Fitting a nanobody to a DUF371 domain-containing protein

This site on a DUF371 domain-containing protein from Methanomicrobiales posed a mixed chemical problem. Its loops and strands offered small polar side chains, aromatic rings and arginines, while a helical stretch carried leucines, isoleucines and a glutamate. A binder covering such a surface has to shelter the oily groups from water and still supply partners for the polar groups it buries.

Target sequence: MPRAVEQFSAFGHPEVTATHRTTFEITAEQHLSSSGNCIIAVRSEKGAVDLSDQFRELIRSPGCRLITELRCRDVEVTVTSSGSPNLLLDHQTDMVWRRSSFTCGRTIGLYSDYTAGMLPRELITLLKLGERLDITLIAELDPYPNENPEPCILPGLNLLIKE

Starting nanobody, 120 residues: QVQLQESGGGLVQPGGSLRLSCAASGFTLSSFSNYWVRQAPEKGLEWVSTIENDGGYTYYKDSVKGRFTVSRDNAKNTLYLQMNSLKPEDAAQYYCAAIGEINDEEVIYRGQGTQVTVSS

Computed backbone of the complex, before any changes:
């Protein structure tokens, strides 16, 4: 089964809140530069533009799954997302995982099963101390891709529409 | 001023058809991912269909696949849901929604809904 792997590091930051309901973000910038509650790590070694050609080819293939392993000290979280032929992967500093299907230059995964607000608070507590976050991205083709990715988008939409 | 406005709901017999429209103003609909969701009385919100931004890939809830078709007319800045072979369980308030980014900020717009009633 074709797969490609990216490994890199980033760091937490005292201003990380990780409360965003539909995304999380890792950025190469040193500061929290936006409304901020989706960013979980800064000083990333890679932005979306820095993903290898092999990884880019796979993650843009129809039916590609993205597995993201986040590790900080002995805390580990696995995020499952979908790739898409529409991923631009051209943002210089940012990577964004989305529960939705919206794509732009910083989007690297769609229909993600975690958002910043859903990540374990144990992880977020460590990241607020400025701890190192190790990231592994795995792009792999699913021989039986999910044609109806319903479970990944409903919780985000429910929160936004109901309230 | 940004707006999503649904229309095309109404009363239909089982097996009938309706076409819902969602007209967008104040932003470009195809630059956002677009969704149809529905809510029946005393039920939670239920995802129905998605059409992705730009590329236009479509996805459907299993129970509507083959009966419903989502589409977007970019020239009219309008999202559609063609609903065929309607069943009583399809009766609901239908909403359109759009998710995108403006200045690196995720933005979510939603409409007020249009009612679909299916009765014998």
């Amino acid at each position: 089964m074709p797969r490609a792997v990216e490994q890199f590091s980033a760091f937490g930051h005292p201003e990380v809140t990780a409360t965003h309901r539909t995304t999380f973000e890792i950025t190469a910038e040193q500061h929290l530069s936006s409304s901020g509650n989706c960013i979980i790590a800064v000083r990333s070694e890679k932005g979306a533009v820095d993903l290898s050609d092999q990884f880019r080819e796979l993650i843009r293939s129809p039916g590609c799954r993205l597995i993201t392993e986040l590790r900080c000290r002995d805390v580990e979280v696995t995020v499952t997302s979908s790739g898409s032929p529409n991923l631009l992967l051209d943002h210089q500093t940012d990577m964004v995982w989305r529960r939705s299907s919206f794509t732009c230059g910083r989007t690297i995964g769609l229909y993600s099963d975690y958002t910043a607000g859903m990540l374990p608070r144990e992880l977020i507590t460590l990241l607020k101390l400025g701890e190192r976050l190790d990231i592994t991205l795995i792009a792999e083709l699913d021989p039986y891709p999910n044609e109806n990715p319903e479970p990944c988008i409903l919780p985000g939409l429910n929160l936004l529409i109901k309230e | 001023q940004v707006q999503l406005q649904e229309s095309g709901g109404g009363l239909v017999q089982p097996g009938g058809s309706l076409r819902l429209s969602c007209a967008a103003s104040g932003f470009t609909l195809s630059s956002f991912s677009n969704y149809w969701v529905r809510q029946a009385p005393e039920k939670g919100l239920e995802w129905v269909s998605t059409i992705e931004n730009d590329g236009g890939y479509t996805y459907y809830k299993d129970s509507v696949k083959g009966r419903f078709t989502v589409s977007r007319d970019n020239a009219k800045n309008t999202l559609y849901l063609q609903m065929n072979s309607l069943k009583p369980e399809d009766a609901a308030q239908y909403y359109c929604a759009a998710i995108g980014e403006i200045n690196d900020e995720e933005v979510i717009y939603r409409g007020q809904g249009t009612q679909v009633t299916v009765s014998s």

All structures and binding outcomes here were predicted by computation, and none was measured. Residues are numbered sequentially along each chain, without an antibody numbering scheme. Each variant changed one binder residue in the best design so far.

1. Asp54→Ile changed a residue in the binder's CDR2 loop that had no consistent contact with the target. The prediction was an improvement on the starting design, and the change was kept. Ile54 rested against target Asn86, Leu88 and Thr103, and its backbone hydrogen-bonded to Asn86. Covering this patch with a nonpolar side chain probably outweighed a hydrogen bond that binder Asn53 lost with Thr103.

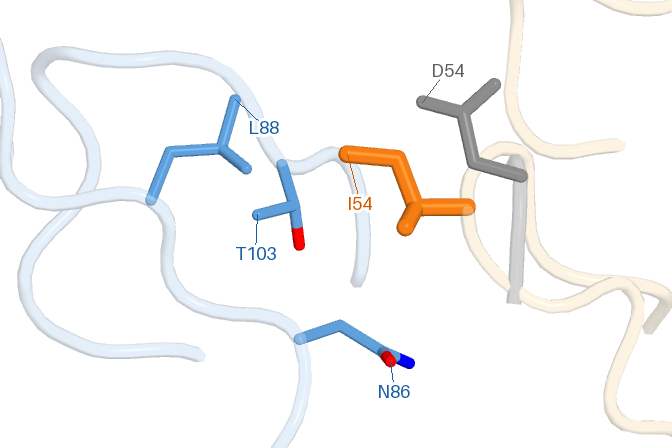
Asp54→Ile, with the old side chain in gray, the new one in orange, and target Asn86, Leu88 and Thr103 in blue. In every panel, a dashed line is a polar contact in that particular model; some don't hold up in repeat predictions, and the text doesn't count them.

2. Gly100→Lys added a long, positive side chain in CDR3, where glycine had only grazed target Phe102. The variant was expected to fall far short of the best design so far in binding, and it was dropped. It could not be placed confidently on the target. The loop may need glycine's small size or unusual backbone freedom here.

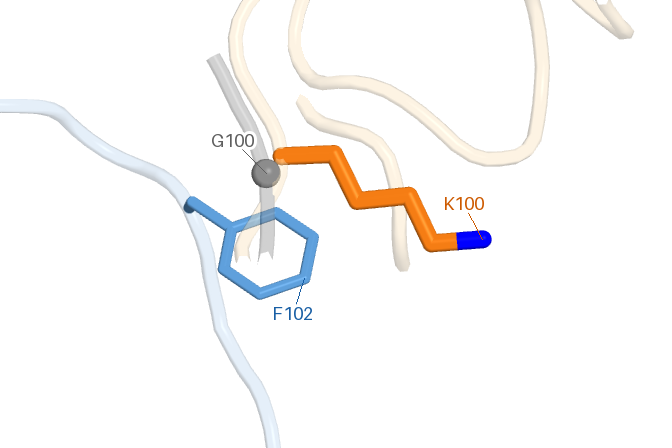
Gly100→Lys beside target Phe102.

3. Ile54→Gly removed the side chain that lay against target Asn86, Leu88 and Thr103. The computed verdict was weaker binding, so isoleucine stayed. Gly54 made no lasting contact. Binder Ser33 and Asn53 picked up hydrogen bonds to the target, but these apparently did not make up for the lost packing.

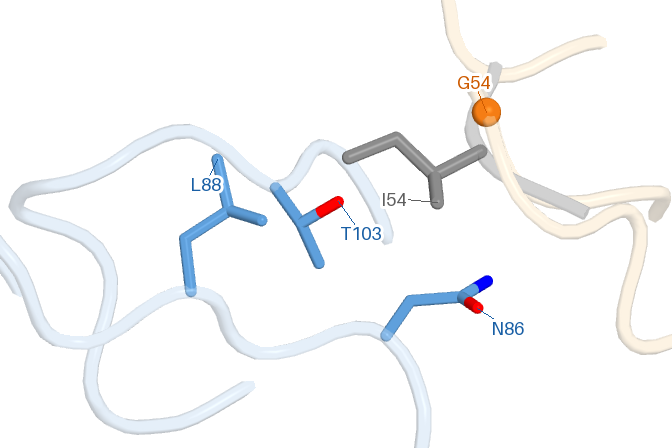
Ile54→Gly with target Asn86, Leu88 and Thr103.

4. Glu105→Tyr replaced a CDR3 acid that had just brushed target Arg106. By the model's reckoning this was a stronger binder, and it became the best design so far. Tyr105 settled against target His20 and Ser35. Elsewhere, binder Glu106 gained a hydrogen bond to target Ser100, and binder Glu52 traded contacts with target Ser101 and Tyr111 for a hydrogen bond to Asn86. The benefit could have come from adding the ring or from removing the charge.

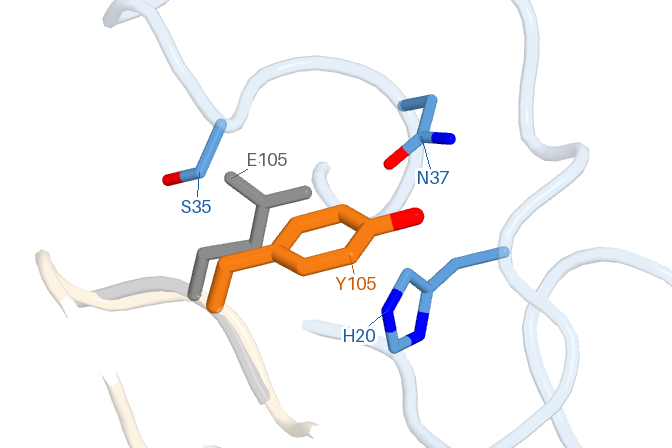
Glu105→Tyr near target His20, Ser35 and Asn37.

5. Glu106→Trp altered a CDR3 residue that hydrogen-bonded to target Thr22 and Ser100, touched Thr23 and formed a salt bridge with Arg98. The change worsened predicted binding greatly and was discarded. No reliable bound arrangement emerged. A bulky, neutral ring probably could neither fit this polar spot nor replace the carboxylate's bonds.

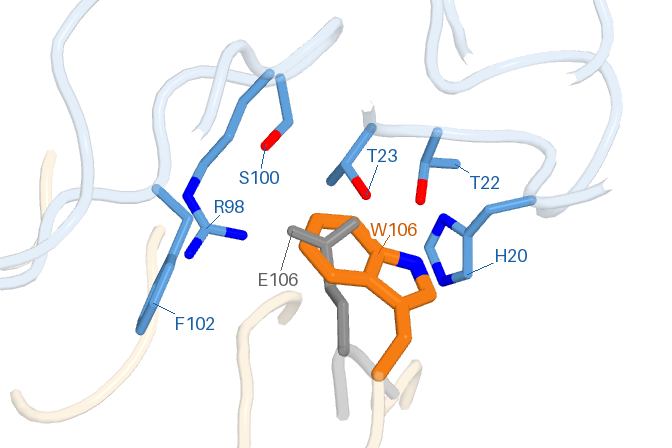
Glu106→Trp among target His20, Thr22, Thr23, Arg98, Ser100 and Phe102.

6. Asn53→His changed a CDR2 residue that leaned on target Phe102 and hydrogen-bonded to the backbone of Thr103. The result was a large predicted regression, and asparagine was retained. His53 made the same contacts, so they did not explain the loss.

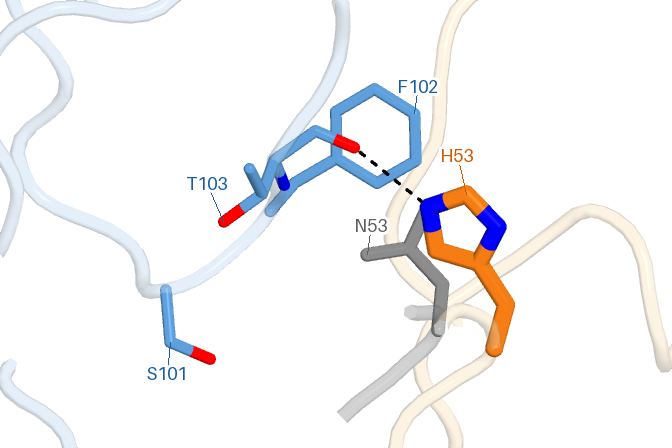
Asn53→His with target Ser101, Phe102 and Thr103.

7. Ser31→Met lengthened a CDR1 side chain that had only glancing contact with target Phe102. The variant was expected to roughly equal the best design so far in binding, and it was not adopted. Methionine hardly reached Phe102 either, suggesting that this position lay at the fringe of the interface.

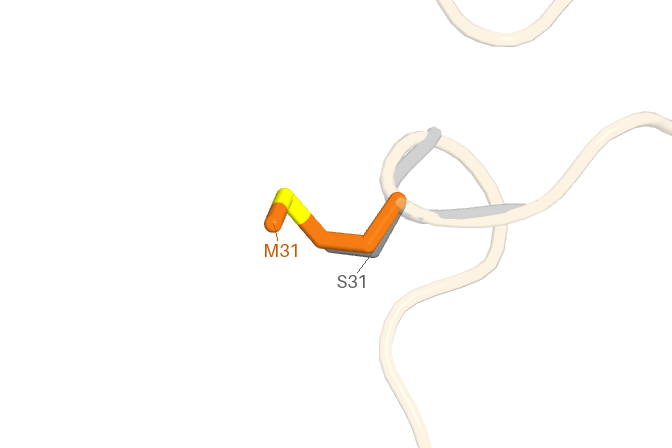
Ser31→Met, with no target residue close enough to be drawn.

8. Glu101→Tyr replaced a CDR3 acid that formed salt bridges with target Arg98 and Arg106 and lay against Arg98 and Phe102. The model judged the change strongly destabilizing for binding, so glutamate stayed. The variant's position on the target was uncertain. Tyrosine can pack against other side chains, but it lacks the negative charge that these arginines probably required.

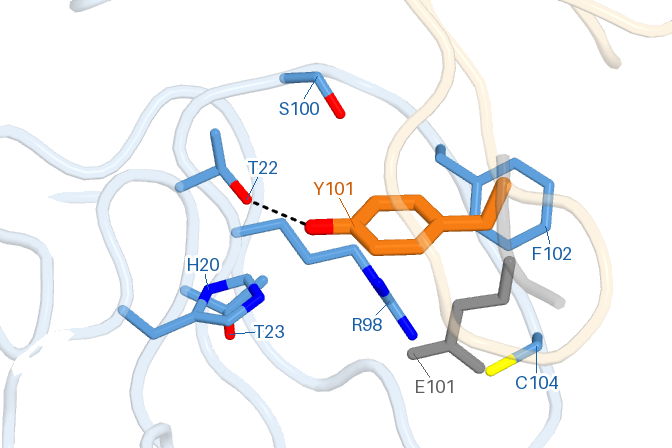
Glu101→Tyr with nearby target residues, including Arg98, Ser100 and Phe102.

9. Glu52→Ser shortened a CDR2 side chain that hydrogen-bonded to target Asn86. As modelled, this was about as good a binder as the best design so far, which remained in place. Ser52 scarcely met Asn86, implying that glutamate's hydrogen bond had brought little net benefit.

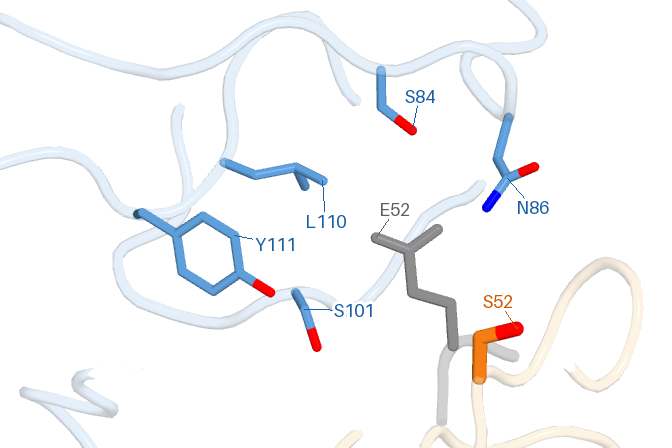
Glu52→Ser near target Ser84, Asn86, Ser101, Leu110 and Tyr111.

10. Tyr105→Asp put a short acid in place of the ring that rested on target His20 and Ser35. This worsened predicted binding, and tyrosine was kept. Asp105 only skimmed His20, and binder Glu101 lost its packing against target Arg98. With both glutamate and aspartate trailing tyrosine, either the missing ring or the negative charge could have been responsible.

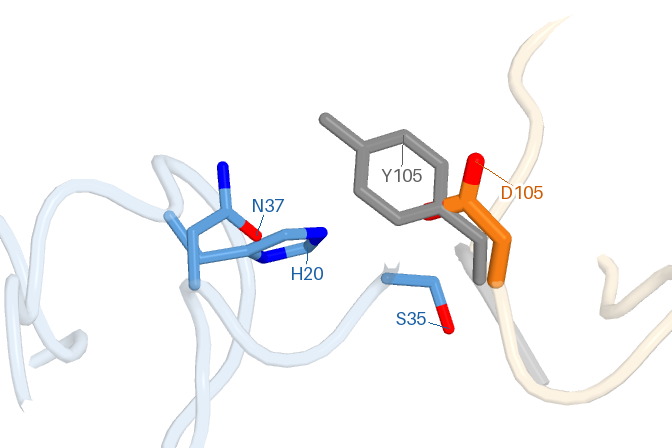
Tyr105→Asp with target His20, Ser35 and Asn37.

11. Gly100→Arg placed a large, positive side chain where glycine lightly touched target Phe102. The prediction was a steep regression from the best design so far, and the change was dropped. As with lysine, there was no trustworthy bound structure. Crowding, backbone strain or repulsion from the target's arginines could each have accounted for both results.

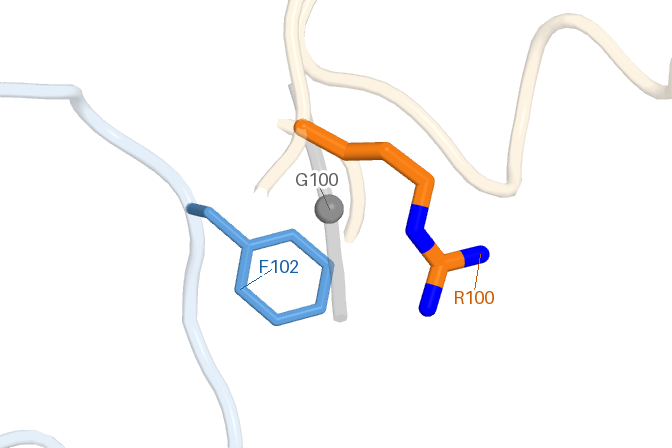
Gly100→Arg beside target Phe102.

12. Glu52→Arg reversed the charge of the CDR2 residue that hydrogen-bonded to target Asn86. The variant was expected to surpass the best design so far in binding, and it was carried forward. Arg52 formed a salt bridge with target Glu150 and a hydrogen bond to Tyr111. Binder Thr50 and Tyr59 also gained contacts with Glu150, although binder Ile54 lost its backbone hydrogen bond to Asn86. Since removing the acid with serine had made little difference, the gain probably came from arginine's reach and positive charge.

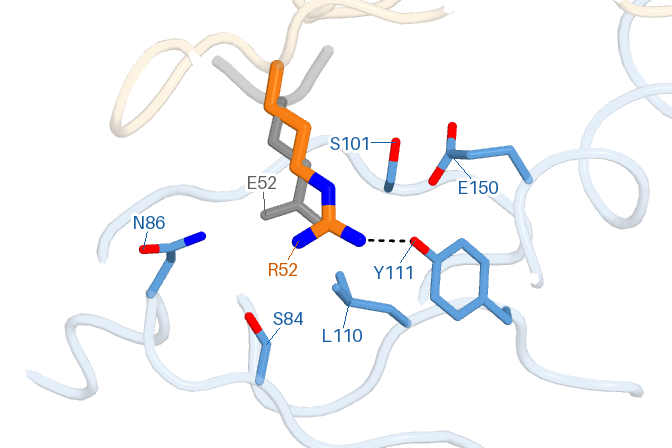
Glu52→Arg with surrounding target residues, including Asn86, Tyr111 and Glu150.

13. Tyr105→Ser removed a ring that by then lay against target His20, Ser35 and Asn37 and hydrogen-bonded to Asn37. The computed verdict was roughly neutral for binding, so tyrosine stayed. Ser105 hydrogen-bonded to His20. Binder Ile99 and Ile108 gained packing against target Ile153 and Gly156, respectively, while binder Asp104 lost its salt bridge with target Arg106. The ring thus appeared dispensable, which suggested that negative charge had been the drawback of glutamate and aspartate here.

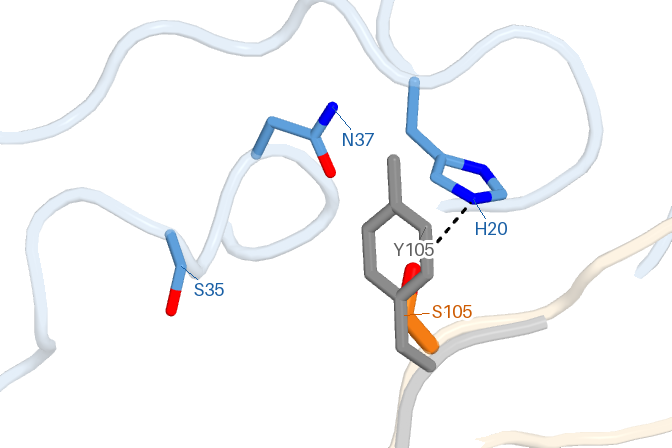
Tyr105→Ser near target His20, Ser35 and Asn37.

14. Ser31→Thr added a methyl group to the CDR1 residue that grazed target Phe102. By the model's estimate, the variant bound about as well as the best design so far, and serine was retained. Thr31 remained just as marginal to the interface. Binder Ile108 gained a contact with target Gly156, with no evident benefit.

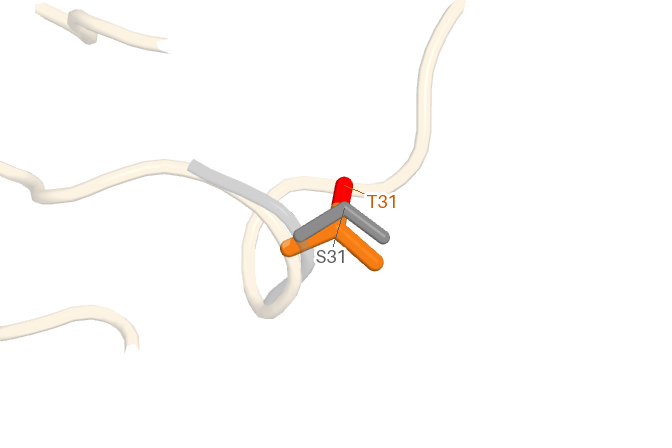
Ser31→Thr, with no target residue near enough to appear.

15. Glu106→Asn put a shorter, neutral amide in place of the acid that paired with target Arg98. The glutamate also touched target Thr23 and hydrogen-bonded to Thr22, Ser100 and, through its backbone, His20. Predicted binding worsened sharply, and the change was rejected. No dependable bound arrangement was found. Polarity alone seemed insufficient without glutamate's charge and length.

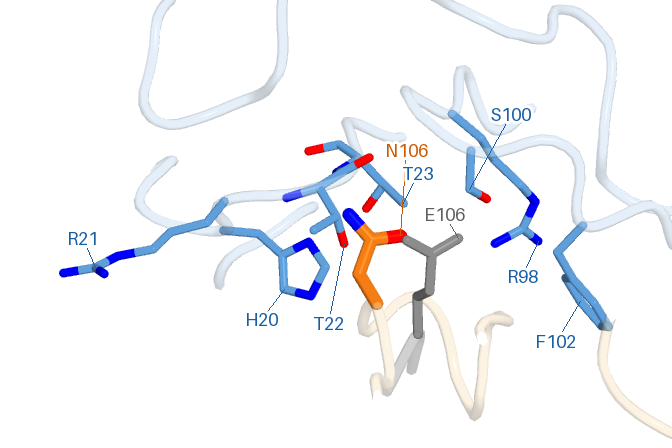
Glu106→Asn laid onto the earlier design's pose, with target residues including His20, Thr22, Arg98 and Ser100.

16. Glu106→His offered a polar ring to the same partners, target His20, Thr22, Thr23, Arg98 and Ser100. The prediction was a large regression, so glutamate stayed. This variant could not be positioned with confidence either. Like tryptophan and asparagine, histidine supplied no negative charge for Arg98, which was plausibly their shared weakness.

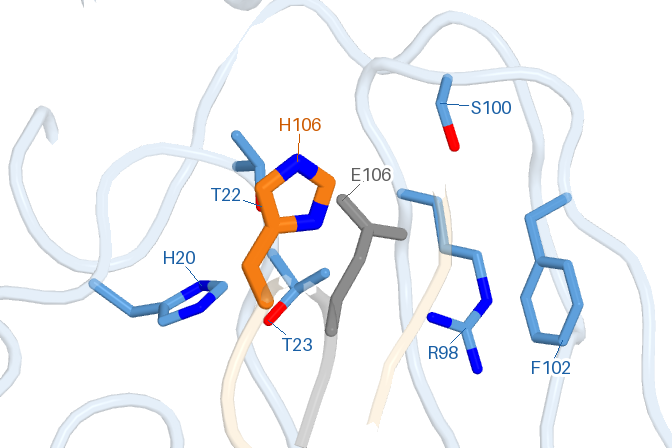
Glu106→His laid onto the earlier design's pose, with target residues including Thr22, Thr23, Arg98 and Ser100.

The best design overall was variant 12, carrying Glu52→Arg + Asp54→Ile + Glu105→Tyr. It was predicted to bind far better than the starting nanobody, with moderate confidence in the modelled interface.

Final sequence: QVQLQESGGGLVQPGGSLRLSCAASGFTLSSFSNYWVRQAPEKGLEWVSTIRNIGGYTYYKDSVKGRFTVSRDNAKNTLYLQMNSLKPEDAAQYYCAAIGEINDYEVIYRGQGTQVTVSS

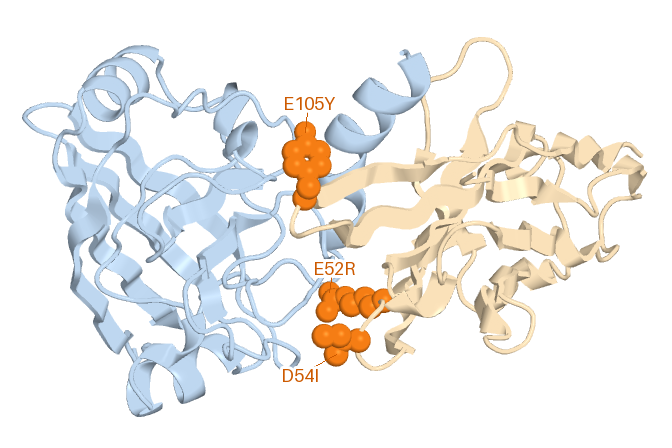
The final complex, with the target in pale blue, the binder in pale orange and the side chains that differ from the start as orange spheres.

The predictions favored a binder that matched the target's charges locally. In CDR3, that meant Glu101 facing target Arg98 and Arg106, and Glu106 facing target Arg98 and the neighboring hydroxyl groups. In CDR2, it meant a long, positive side chain at 52 to reach target Glu150 and a nonpolar one at 54 to cover the patch around target Leu88. Binder position 105 did best with a neutral residue, either tyrosine or serine, while position 31 was indifferent to the changes tried.

Binder Tyr35, Leu45, Trp47 and Ile108 covered the target's helical leucines and isoleucines in the final model. Large side chains with nonpolar surfaces looked suitable there, although no variant tested them.

The predictions argued against replacing binder Glu101 or Glu106, placing an acid at 54 or 105, or stripping the side chain from 54. They also favored keeping Asn53 over histidine, and Gly100 over a long, positive residue.